Designing a minibinder against a DNA repair methyltransferase

A reactive cysteine, which accepts methyl groups from damaged DNA, is the signature residue of the target, a methylated-DNA--[protein]-cysteine S-methyltransferase from Alphaproteobacteria. Here a 63-residue minibinder covers the surface around it. All structures and binding effects described below are computed, not measured.

Target sequence: MEKSRFHLFDTAVGRCAVLWRGDRLTGVVLPSPNDAATRDAVKRRAGAVIDSPPPAFVQNAIDAIVRLCNGAPEAFTDAPLDRDAIEPFANKVYDILTRVPFGETTTYGAIAQELGDKGLSRAVGAALGANPFPIIIPCHRVVASGGKMGGFTAPGGTDTKRRLLEIEGAFAAEKLPLFGR

Starting binder sequence: SRHDEEMEELAIEAYYNYKQGYLEYDEADLNFYKRELEAYVAEPGADEKVKEFAREVLALLNQ

Backbone model:
Amino acid sequence: MEKSRFHLFDTAVGRCAVLWRGDRLTGVVLPSPNDAATRDAVKRRAGAVIDSPPPAFVQNAIDAIVRLCNGAPEAFTDAPLDRDAIEPFANKVYDILTRVPFGETTTYGAIAQELGDKGLSRAVGAALGANPFPIIIPCHRVVASGGKMGGFTAPGGTDTKRRLLEIEGAFAAEKLPLFGR
Amino acid sequence: SRHDEEMEELAIEAYYNYKQGYLEYDEADLNFYKRELEAYVAEPGADEKVKEFAREVLALLNQ
């Protein structure tokens, strides 16, 4: 059995981890406040993992993530993701997401409608919460309808999703409820 | 109603952000979701199925 491996790398939104096994990516871990917390998140995700130098296909994914976090559109079409472990419904959600371009957003209801039933919005949310490849599968581009992006507009509050949307130009400052930023 | 649909999507967003760990490091966003969902579940006449979902999400956020 191939061993699970990981590598920490810096981006404009913070220090991320990438995970792989054999010739496939198995995850991306978004930044925590420090390396110890990020390593703990990697262990919670993958259990026994080995901190390893990234092979070429992993380094290619790292470089694309870094470019995206610096404002370059990336589609990640060459990233070999391990999608066999993902539930079929979640994979359908992720296929829709990978077609949402850099700088654009969609809603939970719009994804559910594309799947044939607006009643699927909660199941779509569950698939987004289980996304093993944030940034690569761009769950940050899914927002609530009605203009209440409020969870990311509180004064002094920041998170990776808001930072990614700002980098992508998906939200102009005047589109968010603003309190002095 | 449109309000019920918007609040359901806000609850979905809160759930997603909780599951991804985004709220662990942003107490202001966590408190925003709690306040909005608490106010919603207290609204007379709001859709009871959506309220039930909002209560489930609140239970997670309050852990």

The binder's first helix lies along target residues Y108, R122 and G129 and reaches the cysteine, C139. Its second helix meets the target loop around G150, and its third touches R122. Each step mutates the parent, meaning the best design so far.

Step 1. Q20I in the first helix and F53Y in the third together give a predicted gain. Binder Q20 hydrogen-bonds to the target backbone at L128 and G129, whereas I20 rests against G129 and P134. Binder position 53 leans on target R122 with either ring. The new nonpolar contact may help, but this step cannot separate the mutations. Both are carried forward.

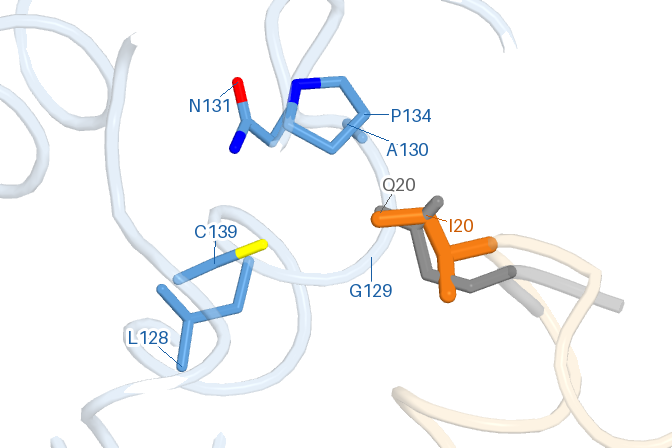
Q20I beside target L128, G129 and P134, with the old side chain in gray, the new one in orange and target residues in blue. In every panel, a dashed line is a polar contact in that particular model; the discussion ignores those that don't recur across predictions.

Step 2. With K49D, in the third helix, predicted affinity is much higher. The binder's lysine only grazes target R122, which shares its positive charge, while the aspartate forms a salt bridge with it. Exchanging a like charge for a compatible partner probably explains the gain, though binder Y16 and Y25 also acquire hydrogen bonds to the target. This variant becomes the parent.

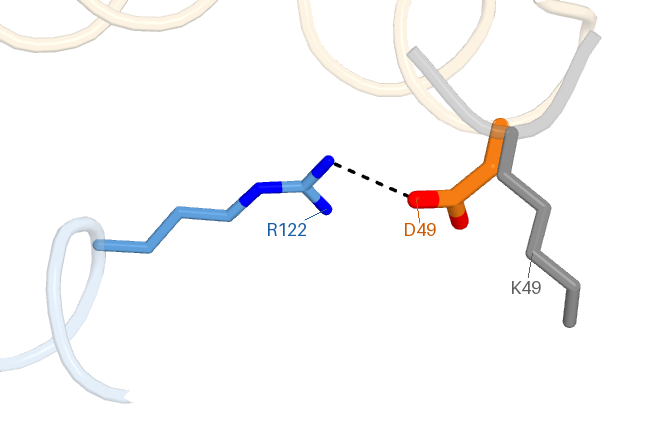
K49D with target R122.

Step 3. I20Q restores the starting glutamine, and the variant scores below the parent. Q20 hydrogen-bonds to the target backbone at L128, G129 and N131 but lacks the isoleucine's contact with P134. Polar groups must shed water to pair at an interface, so these bonds may be worth less than a close nonpolar fit. I20 stays.

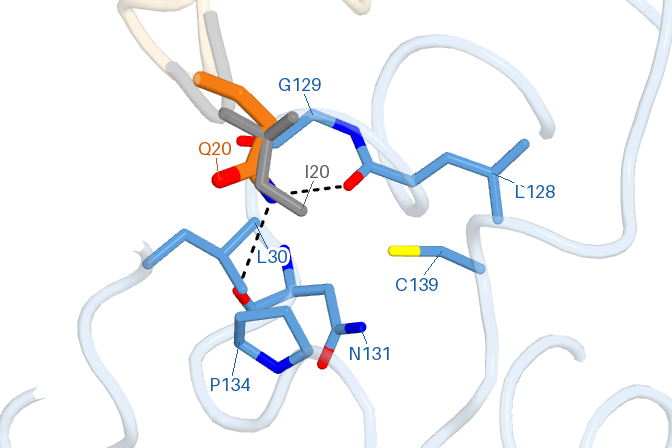
I20Q among target L128, G129, N131 and P134.

Step 4. E13L, in the middle of the first helix, brings a large predicted loss. In the parent, E13 forms a salt bridge with target K161 and hydrogen-bonds to Y108 and the backbone of A144. Leucine can do none of this and makes only glancing contact. The binder shifts, and its E9 and Y16 lose their packing against target Y108, which suggests that E13 helps position the helix. The parent is kept.

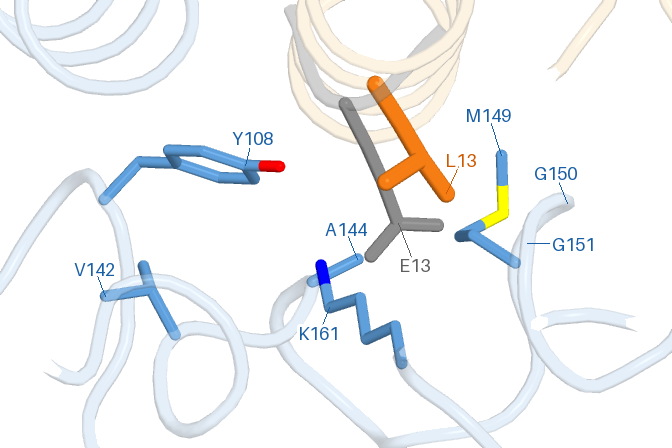
E13L near target Y108, A144 and K161.

Step 5. Combining E8Y in the first helix with A28N in the second makes a much poorer predicted binder. The salt bridge from binder E8 to target R122 disappears, as does the one from binder D49, and the tyrosine hardly reaches the arginine. Binder A28 only brushes target T153, and N28 finds no lasting partner. Disruption around R122 seems the likelier cause, although A28N is not tested alone. Neither mutation is retained.

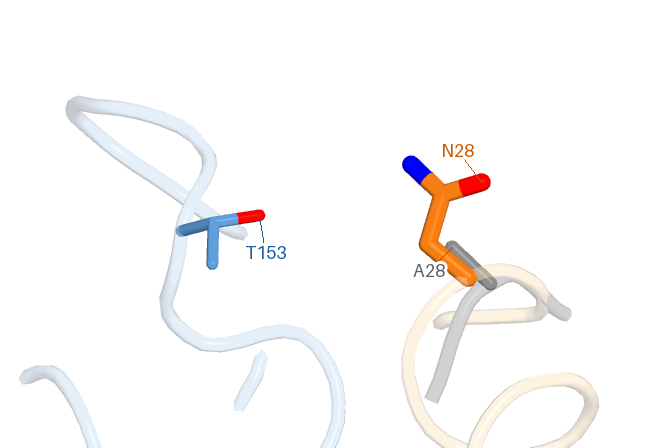
A28N with target T153.

Step 6. For E13Y, the predicted effect is strongly negative. The tyrosine lies against target Y108 and V143 and hydrogen-bonds to K161, but the glutamate's salt bridge and its hydrogen bond to Y108 are gone. Binder E9 and Y16 again lose contacts. Since even a hydrogen-bonding replacement fares badly, the site appears to prefer a negative charge, less bulk or both. E13 remains.

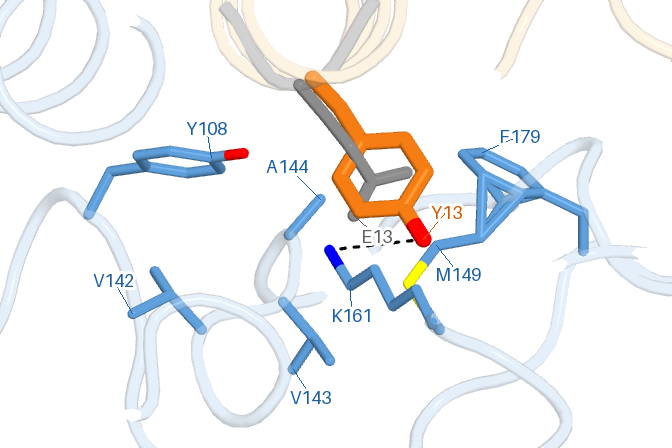
E13Y beside target Y108, V143 and K161.

Step 7. D29G, in the second helix, yields a better predicted binder. The aspartate touches target T153 but also sits near target D159, another negative charge. Glycine merely skims target G151 and A154, so relief of repulsion is a more plausible explanation than new packing. The benefit apparently outweighs glycine's usual cost in a helix, and G29 joins the parent.

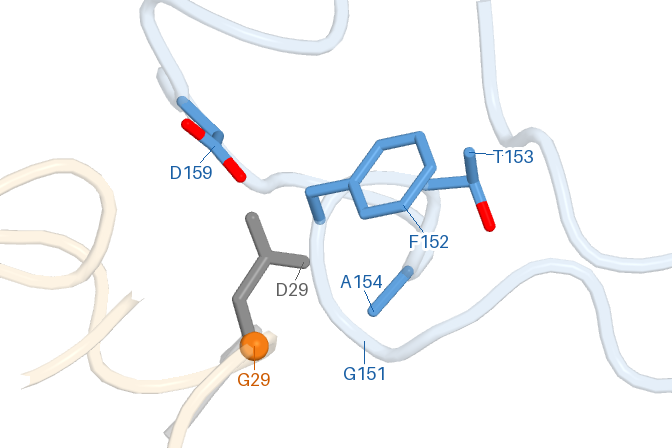
D29G near target G151, T153, A154 and D159.

Step 8. Y15S and I20Q, both in the first helix, together score far below the parent. The ring of binder Y15 covers target G125 and A126, whereas serine has no stable contact. Q20 again trades nonpolar packing for bonds to the target backbone. I20Q alone gives a milder loss in step 3, so Y15S probably adds to the damage, although the parents differ. Both mutations are dropped.

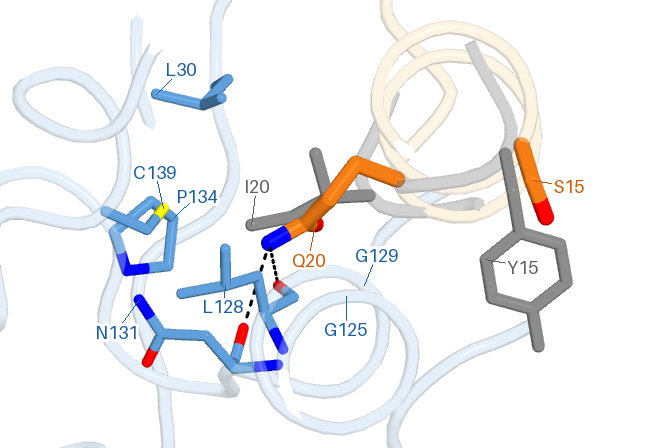
Y15S and I20Q with target G125, G129, N131 and P134.

Step 9. D49N leaves predicted affinity about the same. The salt bridge to target R122 becomes a hydrogen bond from a neutral amide of similar size. This refines the reading of step 2: the gain there may owe more to replacing lysine with a short polar partner than to negative charge itself. The parent keeps D49.

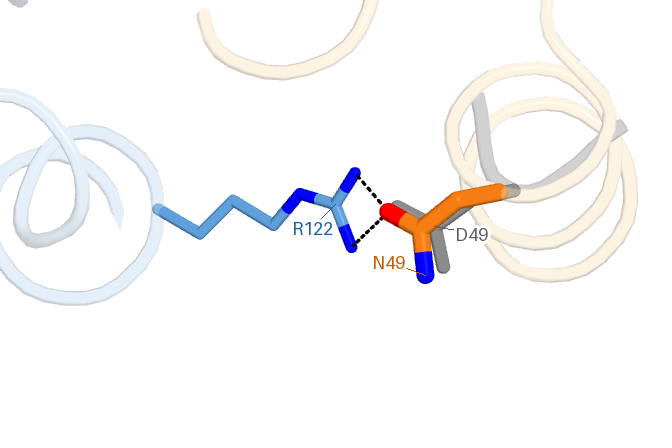
D49N with target R122.

Step 10. The predicted effect of E13D is roughly neutral. Though shorter, aspartate preserves the salt bridge to target K161 and the hydrogen bond to Y108, while giving up the bond to the A144 backbone. Set beside leucine and tyrosine, it suggests that the carboxylate matters more than the exact reach. E13 is retained.

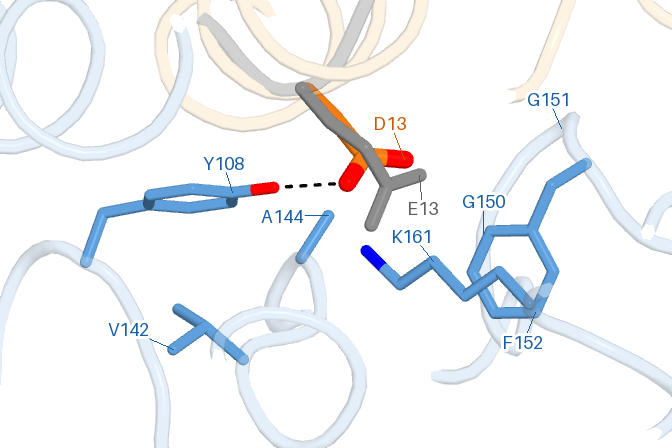
E13D beside target Y108, A144 and K161.

Step 11. With E8G, predicted affinity is lower. Glycine cannot replace the salt bridge to target R122, and binder E13 also loses its hydrogen bond to target Y108. The missing charge pair is a likely cause, consistent with step 5, and glycine may loosen the first helix as well. The parent stands.

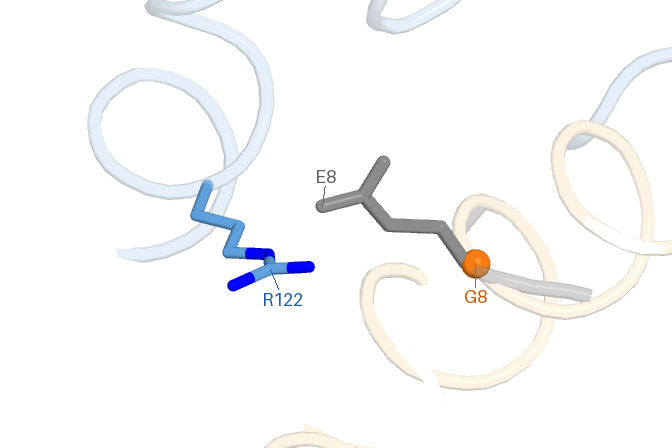
E8G with target R122.

Step 12. I20M produces a predicted loss. Methionine still meets target G129 and P134 but not N131, and nearby, binder Y16 loses contact with target G125 and binder Y22 with target H140. Nonpolar character alone thus seems insufficient, and the compact, branched isoleucine may fit this surface better than a long, flexible chain. I20 is kept.

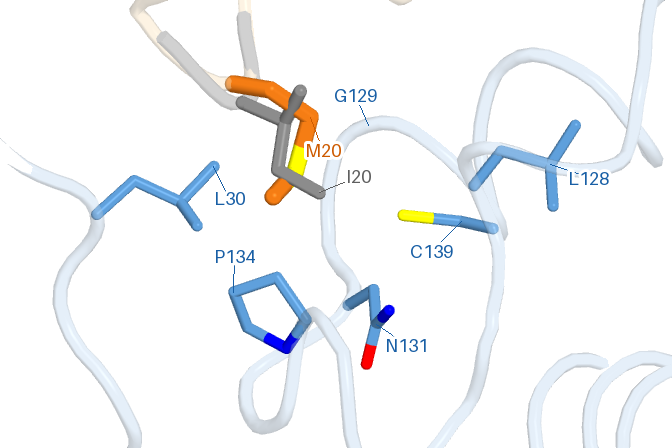
I20M among target G129, N131 and P134.

Step 13. E8D scores about level with the parent. Aspartate maintains the salt bridge to target R122, whose long side chain can presumably adjust to a shorter partner. Together with the glycine and tyrosine variants, this points to charge as the useful feature at binder position 8. The parent continues with E8.

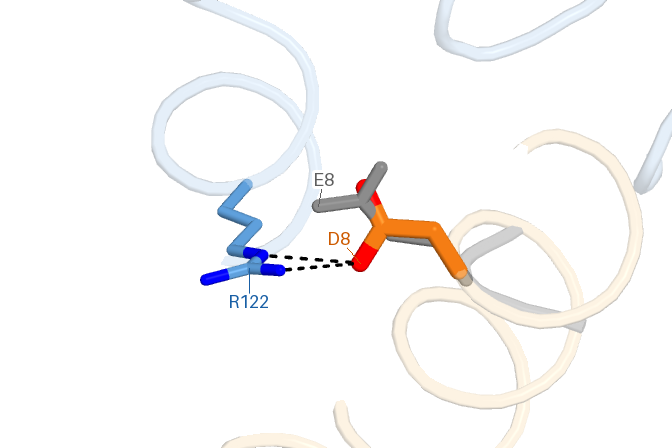
E8D with target R122.

Step 14. Pairing I20S with Y22F, in the loop after the first helix, makes predicted affinity much lower. Serine makes only faint contact where isoleucine fits against target G129, N131 and P134. Binder F22 keeps the tyrosine's neighbors, target L30, C139, H140, T160 and K161. The contacts therefore implicate position 20, though a cost from losing the tyrosine hydroxyl cannot be excluded. Neither mutation goes forward.

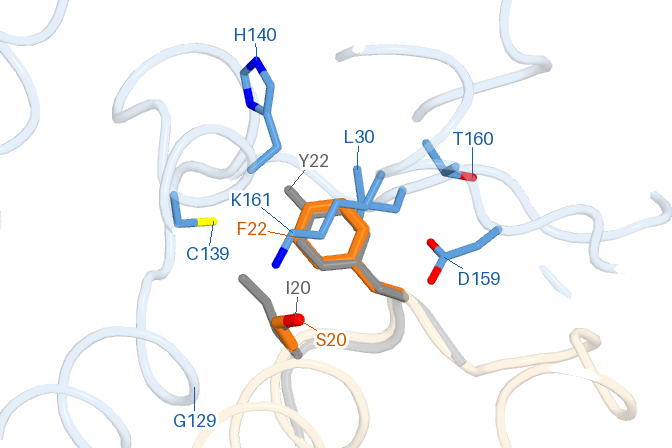
I20S and Y22F near target L30, G129, C139, H140 and K161.

Step 15. Y16I, in the first helix, gives a much poorer predicted binder. The tyrosine lies against target Y108, G125, L128, G129 and C139, and hydrogen-bonds to K161 and the C139 backbone. Isoleucine keeps much of that packing but reaches neither C139 nor K161, and binder E13 and Y15 lose contacts too. The position seems to need the ring's length and its polar tip, though their separate roles are untested. Y16 stays.

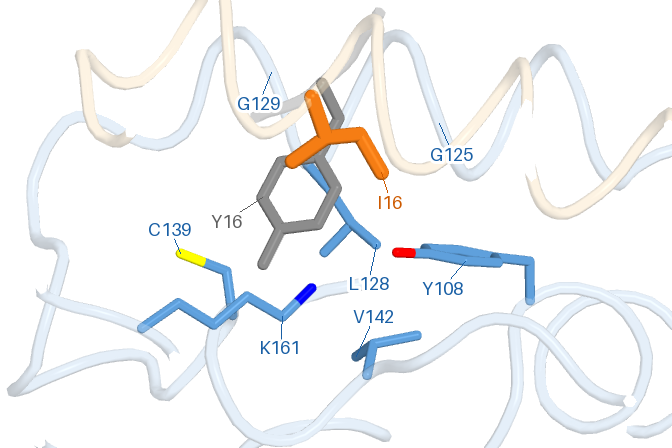
Y16I among target Y108, L128, C139 and K161.

The best design overall is the parent formed in step 7. It carries Q20I, D29G, K49D and F53Y, its interface is modelled with confidence, and its predicted affinity is much higher than that of the starting binder.

Final binder sequence: SRHDEEMEELAIEAYYNYKIGYLEYDEAGLNFYKRELEAYVAEPGADEDVKEYAREVLALLNQ

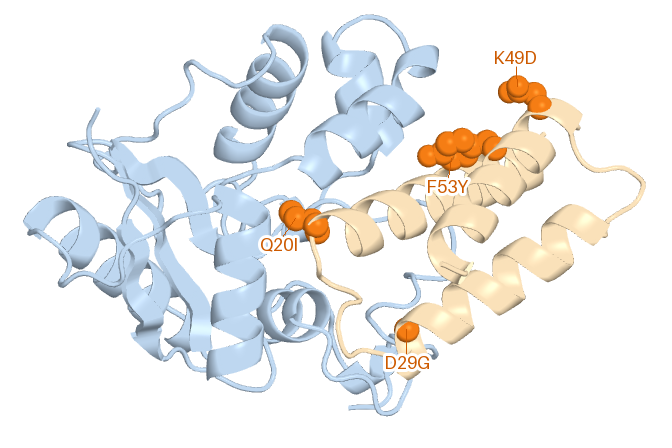
The whole final complex, with the target in pale blue, the binder in pale orange and the side chains that differ from the start as orange spheres.

Against this target, the predictions favor an interface carried by the binder's first helix. Position 13 needs an acid, glutamate or aspartate, to engage target Y108 and K161. Position 16 suits a tyrosine that reaches target C139, and position 20 an isoleucine fitted against target G129, N131 and P134. A ring at binder position 15, covering target G125 and A126, probably helps too, though that evidence comes from a paired mutation. Around target R122, the predictions favor either acid at binder position 8 and a short polar residue, aspartate or asparagine, at 49.

They disfavor like charges across the interface, as with binder K49 near target R122 or binder D29 near target D159. They also weigh against giving up the acids at binder positions 8 and 13, shortening the side chain at 16, or placing a polar or long, flexible residue at 20.